# Side-chain changes in a minibinder against a bacterial nitroreductase domain-containing protein

The target is a bacterial nitroreductase domain-containing protein.

Target sequence: MTITTLRRVTAAALALAAGLACAQQAVPLPPPQTDQGRPLMQALRERKSSREFAPGALPPQVLSNLLWAAYGVNRPASGGRTAPSARDRQAIDVYLTTAEGLYRYDAKTHTLQPLLGRDIRALTGTQDYVKTAPVNLVYVADFSRMESEMSETDKKIAASADAGFIGQNVYLYCASERLATVVRGSIDEAALAKAMGLKPQQRIVLSQSVGYPKP

Starting minibinder sequence: GDDEDYDPSSPVHQRAMARALRLLKESYPPGTFNADSYEFYAAIYGSMTVAQLEDRSRRLEELVAEQAARR

The two are predicted to dock like this:
């Protein structure tokens, strides 16, 4: 066995093992396009809730820009996000549900972590349109990232404000890009948390549908 | 299913994935499903089982048929 042959075998084994762990768990998103969009005041003027969605997957670039606008890292040196959070706790995780399955957005790497390979969009709200929206985001607070002495009520207040900032970023992005969106709190939280495999400290706050407007 | 359901090198998985990706491309307006779209959804579908890909393909067939009926 030559030195070259040994190096190729060793590199292939290491790359395969690392590739299996990384490739099977994370899906890269295209880099976000952060230098586009309509002026802020025009987006605010046009922002609205829309509950009718064209079916069919969003283009990956649109999905990437959407997730970045929602809760991406926009200050890489500090890990600062596009939405504020109380004490910069960053206690909200953004989950993505699609016809393909369930994913968690990893803002640090700008990737999707696959969690389920089946469609659970119907569980993200009690309204009929959740089944037809190509994207349903779920905002989940991890109470373990908040101070243990905070009351349950105070944790819920902080989480609700944090999720509201994220949801408004999505509203503004959608207004800028002529996408339809609506946020909701009417969710069977027990059923959705079970389907998502959430731990007791992970609390569903809001969900939000996104898609192109129905023709 | 066993390892074949998750093995992206298996012929059954490769056929299921190829069918789902072809149907997904068909659901896009002509010329709008580019190489970046293919690379992204190949990674998505590569992480799914054969049964999941077959279910996704059935739903995509319904979507494509609905789009064709609107023309």
């Amino acid at each position: 066995m030559t030195i070259t042959t040994l190096r190729r075998v060793t590199a292939a084994a290491l790359a395969l093992a690392a590739g299996l762990a990384c490739a099977q768990q994370a899906v890269p998103l295209p880099p976000p396009q952060t230098d586009q969009g309509r002026p802020l005041m025009q987006a605010l003027r046009e922002r609205k809730s829309s509950r009718e969605f064209a079916p069919g997957a969003l283009p990956p670039q649109v999905l990437s820009n959407l997730l970045w606008a929602a809760y991406g890292v926009n200050r890489p040196a500090s890990g600062g996000r596009t939405a504020p959070s109380a004490r910069d706790r960053q206690a909200i995780d953004v989950y993505l549900t699609t016809a393909e399955g369930l994913y968690r957005y990893d803002a640090k790497t700008h990737t999707l972590q696959p969690l389920l390979g089946r469609d659970i969009r119907a569980l993200t709200g009690t309204q009929d349109y959740v089944k037809t929206a190509p994207v349903n985001l779920v905002y989940v607070a991890d109470f373990s990232r908040m101070e243990s002495e905070m009351s349950e009520t105070d944790k819920k207040i902080a989480a609700s404000a944090d999720a509201g900032f994220i949801g408004q970023n999505v509203y503004l992005y959608c207004a800028s890009e002529r996408l339809a969106t609506v946020v909701r709190g009417s969710i069977d939280e027990a059923a959705l948390a079970k389907a998502m495999g959430l731990k007791p400290q992970q609390r569903i706050v809001l969900s939000q549908s996104v898609g192109y407007p129905k023709p | 299913g066993d390892d074949e359901d998750y093995d992206p090198s298996s012929p059954v998985h490769q056929r299921a994935m190829a069918r789902a990706l072809r149907l997904l491309k068909e659901s896009y307006p002509p010329g709008t499903f580019n190489a970046d779209s293919y690379e992204f959804y190949a990674a998505i579908y590569g992480s799914m089982t054969v049964a999941q890909l077959e279910d996704r393909s059935r739903r995509l067939e319904e979507l494509v048929a609905e789009q064709a009926a609107r023309r």

Every structure and every effect on binding described here is predicted by a model, not measured.

1. S47N ranks far higher than the starting design. Ser47, in the binder's second helix, has no stable contact with the target, whereas Asn47 hydrogen-bonds to the backbone of target Gln25 and rests against target Pro114. The longer amide side chain probably reaches a backbone group that serine cannot. This mutant becomes the current lead.

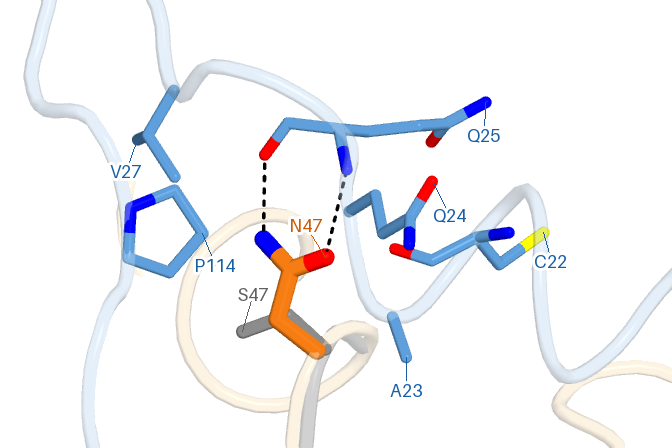
S47N, with the old side chain in gray overlaid on the new in orange, and target Cys22, Ala23, Gln24, Gln25, Val27 and Pro114 in blue. Each close-up shows one of several predicted models, with close polar atoms joined by dashes; the text goes by what most predictions agree on, which may be fewer bonds.

2. Q14R/A18G/L63E leaves predicted affinity about where it was. Binder positions 14 and 18, in the first helix, engage the target neither before nor after. In the third helix, Leu63 lies against target Pro55, and Glu63 gives up that contact. Elsewhere, binder Tyr6 meets target Ala23 and binder Arg59 forms a salt bridge with target Asp119. These shifts may cancel, or each may matter little. The changes are not kept.

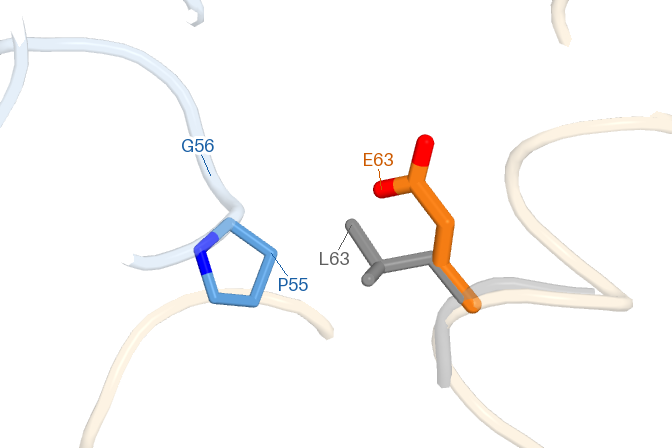
L63E beside target Pro55 and Gly56.

3. L24V ranks about level with the current lead. Neither leucine nor valine at this first-helix position holds a contact with the target. New contacts appear between binder Tyr6, Asp36 and Asn47 and target Cys22, Pro30 and Gln24, respectively, so extra contacts in a model need not mean a higher rank. The current lead stays.

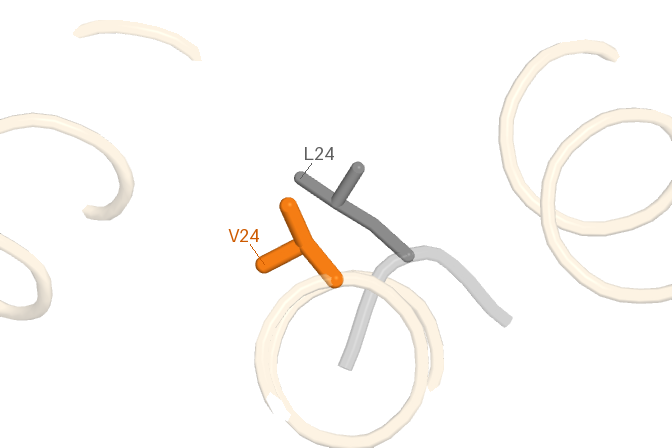
L24V, with no target residue near enough to be drawn.

4. With R56V, predicted affinity falls steeply. Arg56, in the binder's third helix, leans on target Ala99 and forms a salt bridge with target Glu100. With valine there, the model cannot place the binder reliably. A short, uncharged side chain offers neither arginine's reach nor a partner for the carboxylate, which is the likely cause. Arg56 is retained.

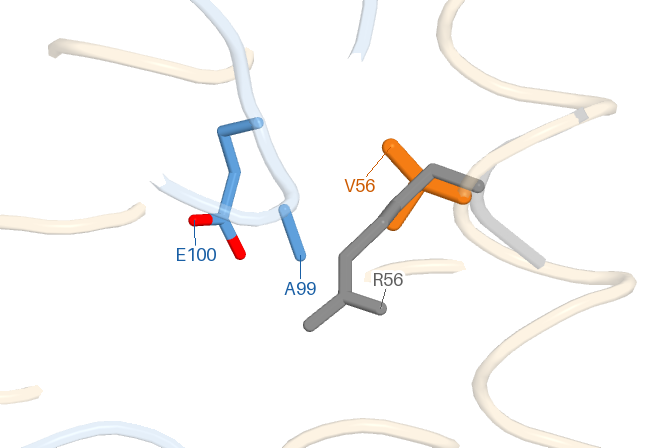
R56V superimposed on the current lead's pose, with target Ala99 and Glu100.

5. Y28F/Y45N/M48F underperforms badly in silico. In the current lead, second-helix Tyr45 both touches and hydrogen-bonds to target Glu100. In the binder's loops, Tyr28 grazes target Ala57, Leu58 and Pro59, and Met48 sits against target Gly117. The mutant has no dependable bound arrangement. Asparagine may be too short to take over the bond to Glu100, but the missing hydroxyl at 28 or the rigid ring at 48 could also contribute. All three changes are dropped.

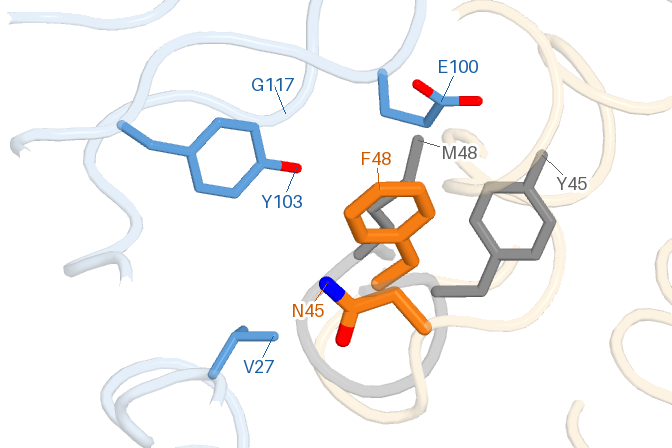
Y45N and M48F overlaid on the current lead's pose, with target Val27, Glu100, Tyr103 and Gly117.

6. L24V/D36T/R70L outperforms the current lead in silico. In the binder's second helix, Asp36 only brushes target Pro60, while Thr36 settles against target Pro30. Binder positions 24 and 70 have no lasting contact in either form. Binder Tyr28 also gains a hydrogen bond to the backbone of target Leu58, and binder Asn47 and Arg56 add packing against target Gln25 and Glu100, respectively. Threonine's methyl group plausibly suits a proline ring better than a carboxylate does, and L24V alone made little difference, but D36T is not tested by itself and cannot take the credit. All three changes are carried forward.

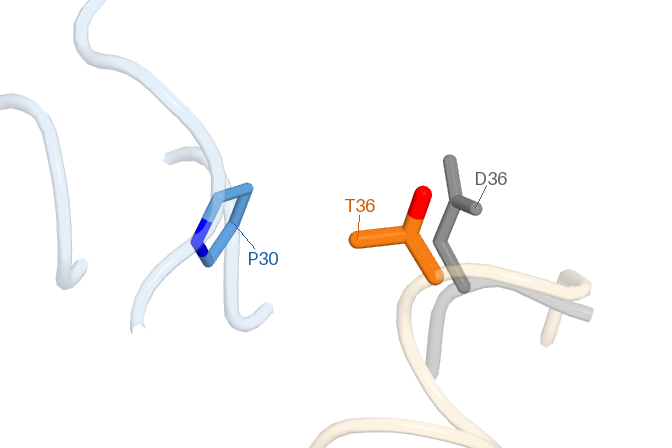
D36T next to target Pro30.

7. Y28A/Y41E/Q52R is much less likely to bind, by the model. Binder Tyr28 had covered target Ala57, Leu58 and Pro59 and bonded to the Leu58 backbone. Second-helix Tyr41 had lightly touched target Ala57, Leu58, Pro60 and Glu100, and third-helix Gln52 had rested on target Gly117. The mutant's placement is too uncertain to read contacts from. Removing two aromatic rings and putting a negative charge near target Glu100 could both hurt, though the effects cannot be separated. The mutant is set aside.

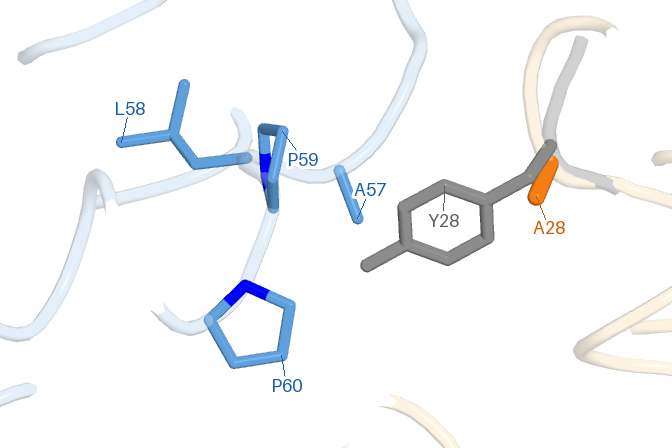
Y28A superimposed on the current lead's pose, with target Ala57, Leu58, Pro59 and Pro60.

8. R56Y ranks far lower than the current lead. Binder Arg56 lies along target Ala99 and Glu100 and pairs with the latter's charge, and with tyrosine the model finds no convincing complex. Since a large ring serves no better than the small valine, the position appears to need positive charge on a long, flexible chain more than bulk. Arginine stays.

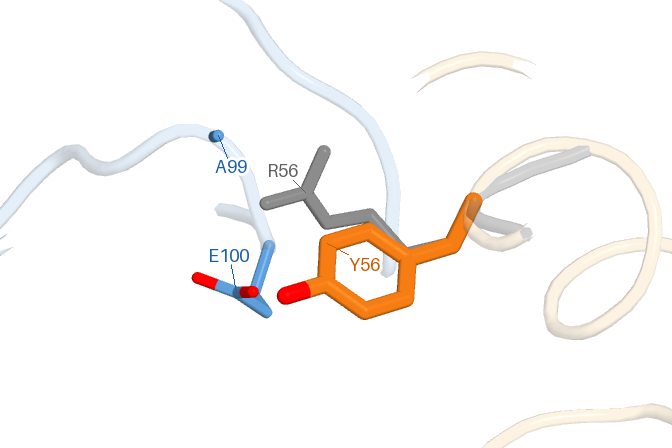
R56Y placed on the current lead's pose, beside target Ala99 and Glu100.

9. G1D makes no appreciable difference to predicted affinity. The binder's first residue forms no persistent target contact as either glycine or aspartate, so the added charge presumably has nothing to act on. The change is not adopted.

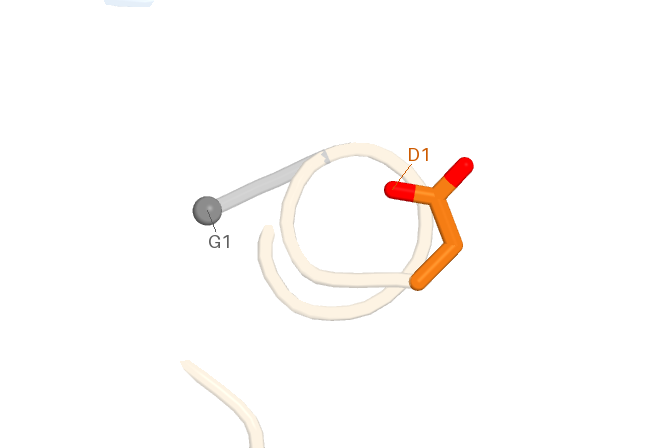
G1D with the old binder overlaid on the new, and no target residue close enough to show.

10. S37D performs on a par with the current lead in silico. Serine and aspartate at this second-helix position both touch target Pro60. Binder Tyr28 loses its contact with target Ala57 and its hydrogen bond to target Leu58, and binder Phe40 loses its contact with target Leu29. The steady rank suggests that these particular interactions are not decisive. The current lead is unchanged.

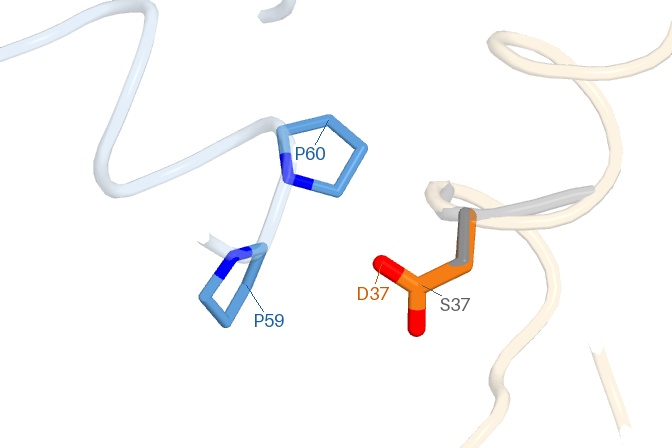
S37D beside target Pro59 and Pro60.

11. For F40Q/Y41N/Y45R, predicted affinity drops sharply. Phe40, in the binder's second helix, normally nestles among target Val27, Leu29, Pro60, Leu63 and Leu112. Binder Tyr41 skims the nearby surface, and binder Tyr45 hydrogen-bonds to target Glu100. With all three rings exchanged for polar side chains, the model settles on no reliable complex. Poor coverage of the hydrophobic patch is a reasonable explanation, although no single change can be blamed. None is kept.

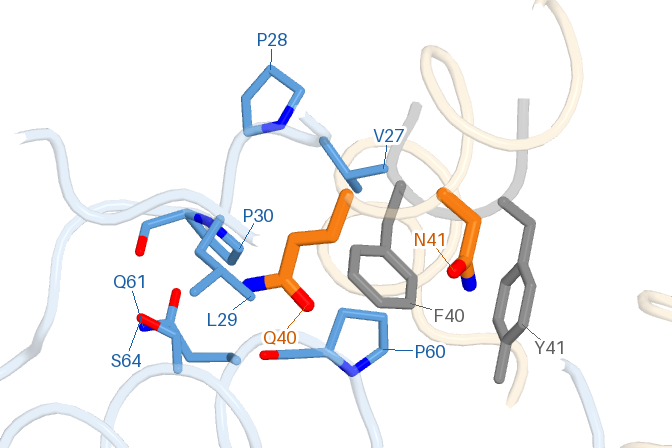
F40Q and Y41N overlaid on the current lead's pose, with target Val27, Pro28, Leu29, Pro30, Pro60, Gln61 and Ser64.

12. F40I underperforms by a wide margin in silico. Binder Phe40 spans the patch formed by target Val27, Leu29, Pro60, Leu63 and Leu112, and the isoleucine mutant cannot be positioned with confidence. Hydrophobicity alone therefore seems insufficient: a shorter, beta-branched side chain probably cannot fill the space that the flat ring occupies. Phe40 remains.

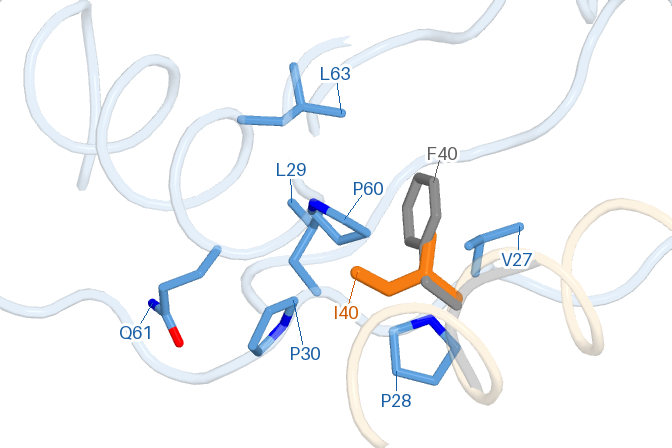
F40I superimposed on the current lead's pose, with target Val27, Pro28, Leu29, Pro30, Pro60, Gln61 and Leu63.

13. N47D/Q52Y/R56E leaves the binder far less likely to bind, by the model. In the current lead, Asn47 packs against and hydrogen-bonds with target Gln24 and Gln25, Gln52 meets target Gly117, and Arg56 pairs with target Glu100. No trustworthy pose emerges for the mutant. Glu56 would be expected to repel Glu100, and the Asp47 side chain cannot donate a hydrogen bond as asparagine can, but each change's share is unknown. The mutant is discarded.

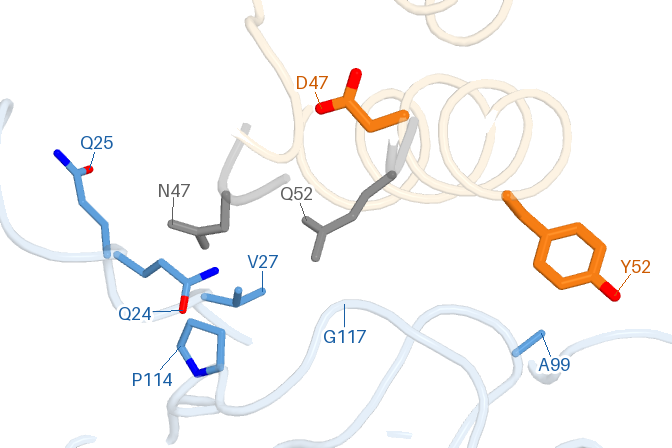
N47D and Q52Y placed on the current lead's pose, with target Gln24, Gln25, Val27, Ala99, Pro114 and Gly117.

14. Y41N/M48Y/R56N ranks far below the current lead. All three original binder residues contact target Glu100: Tyr41 faintly, Met48 through packing, and Arg56 through packing and a salt bridge. The model is unsure where the mutant sits. Given the single changes at position 56, losing arginine may be enough to explain the result, though the other two changes could add to it. The current lead stands.

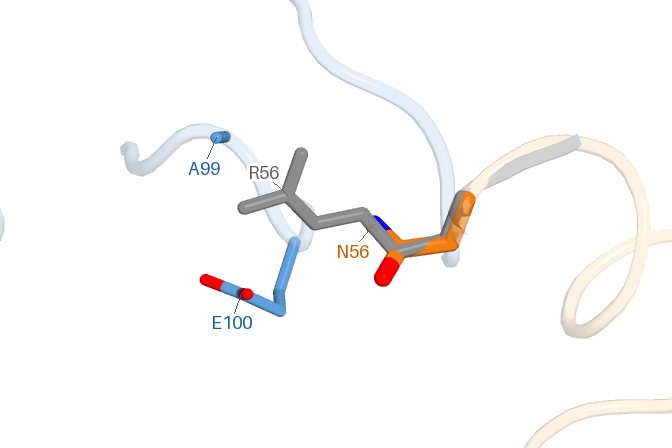
R56N overlaid on the current lead's pose, near target Ala99 and Glu100.

15. Y41V causes a large fall in predicted affinity. Binder Tyr41 makes only glancing contact with target Ala57, Leu58, Pro60 and Glu100, and Val41 holds no contact at all. The hydrogen bond from binder Tyr28 to target Leu58 also disappears, but S37D lost it without penalty. The contacts do not explain so large an effect, though the ring may help brace neighbouring binder side chains. Tyr41 is retained.

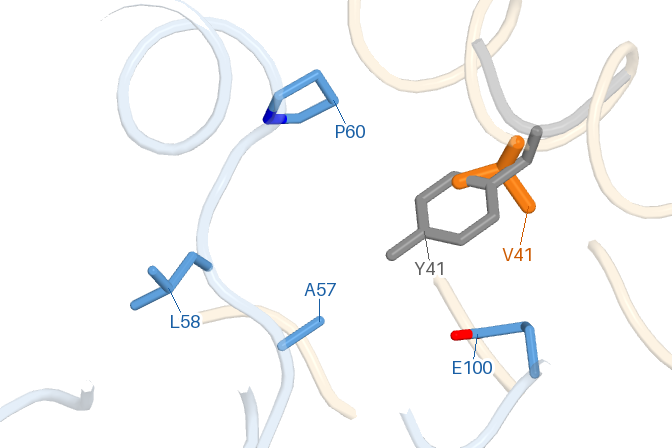
Y41V with target Ala57, Leu58, Pro60 and Glu100.

16. With Y6D/V12R/S37Y, predicted affinity rises. Binder position 6, in a loop, and position 12, in the first helix, have no regular target contact before or after. Binder Ser37 reaches only target Pro60, whereas Tyr37 lies against both Pro59 and Pro60. Aromatic rings pack well on prolines, which makes S37Y the likeliest contributor, although it is not isolated from the other two changes. The mutant becomes the current lead with all three.

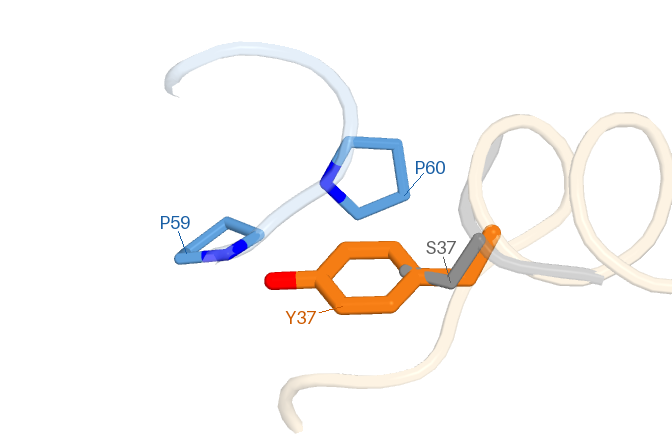
S37Y alongside target Pro59 and Pro60.

17. Y28G ranks lower than the current lead. Binder Tyr28 rests on target Ala57 and Leu58 and hydrogen-bonds to the Leu58 backbone, and glycine keeps none of this. Because the hydrogen bond seemed dispensable in S37D, the cost more probably comes from losing the ring's packing altogether or from a more flexible binder loop. Tyr28 stays.

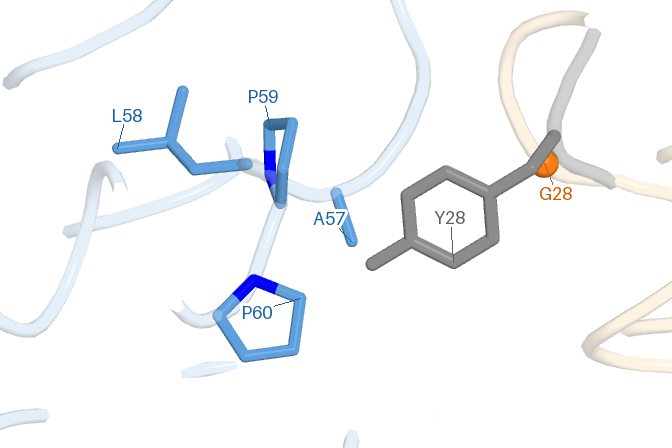
Y28G with target Ala57, Leu58, Pro59 and Pro60.

The best design overall is mutant 16, which differs from the start by Y6D/V12R/L24V/D36T/S37Y/S47N/R70L. It ranks far higher than the starting design, and the model is confident in its interface.

Final minibinder sequence: GDDEDDDPSSPRHQRAMARALRLVKESYPPGTFNATYYEFYAAIYGNMTVAQLEDRSRRLEELVAEQAALR

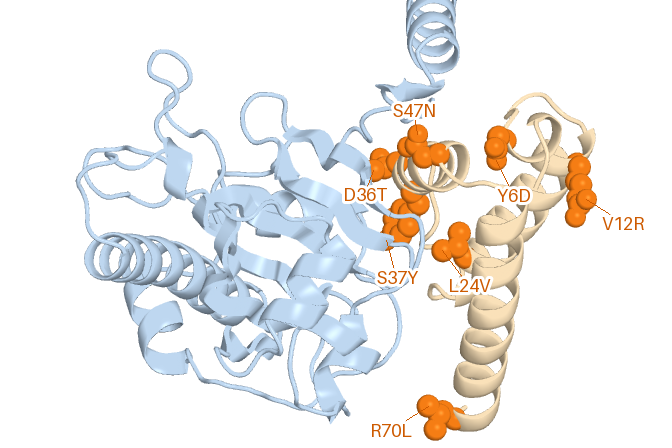
The whole final complex, with the target in pale blue, the binder in pale orange and the side chains that differ from the start as orange spheres.

Against this target, the predictions favor a binder whose second helix presents aromatic rings to a largely nonpolar surface. Phe40 is central, covering target Val27, Leu29, Pro60, Leu63 and Leu112, with binder Ala43 and Ile44 also meeting Val27. Tyrosine is preferred at binder position 41, despite its light contacts, and at loop position 28, beside target Ala57 and Leu58. Binder Thr36 and Tyr37 appear to suit the target's prolines, though each arrives together with other changes.

Two polar anchors are favored as well. Binder Asn47 hydrogen-bonds with the target loop at Gln24 and Gln25. Binder Arg56 supplies a long, positive side chain for target Glu100, which binder Ile44, Tyr45 and Met48 also contact.

The predictions argue against a neutral or acidic residue at binder position 56, against replacing the rings at 40 and 41 even with branched hydrophobic side chains, and against glycine at 28. Binder Tyr45, Met48 and Gln52 are changed only in groups, so keeping them is a precaution. Changes confined to positions away from the interface, such as G1D or L24V alone, do little to predicted affinity.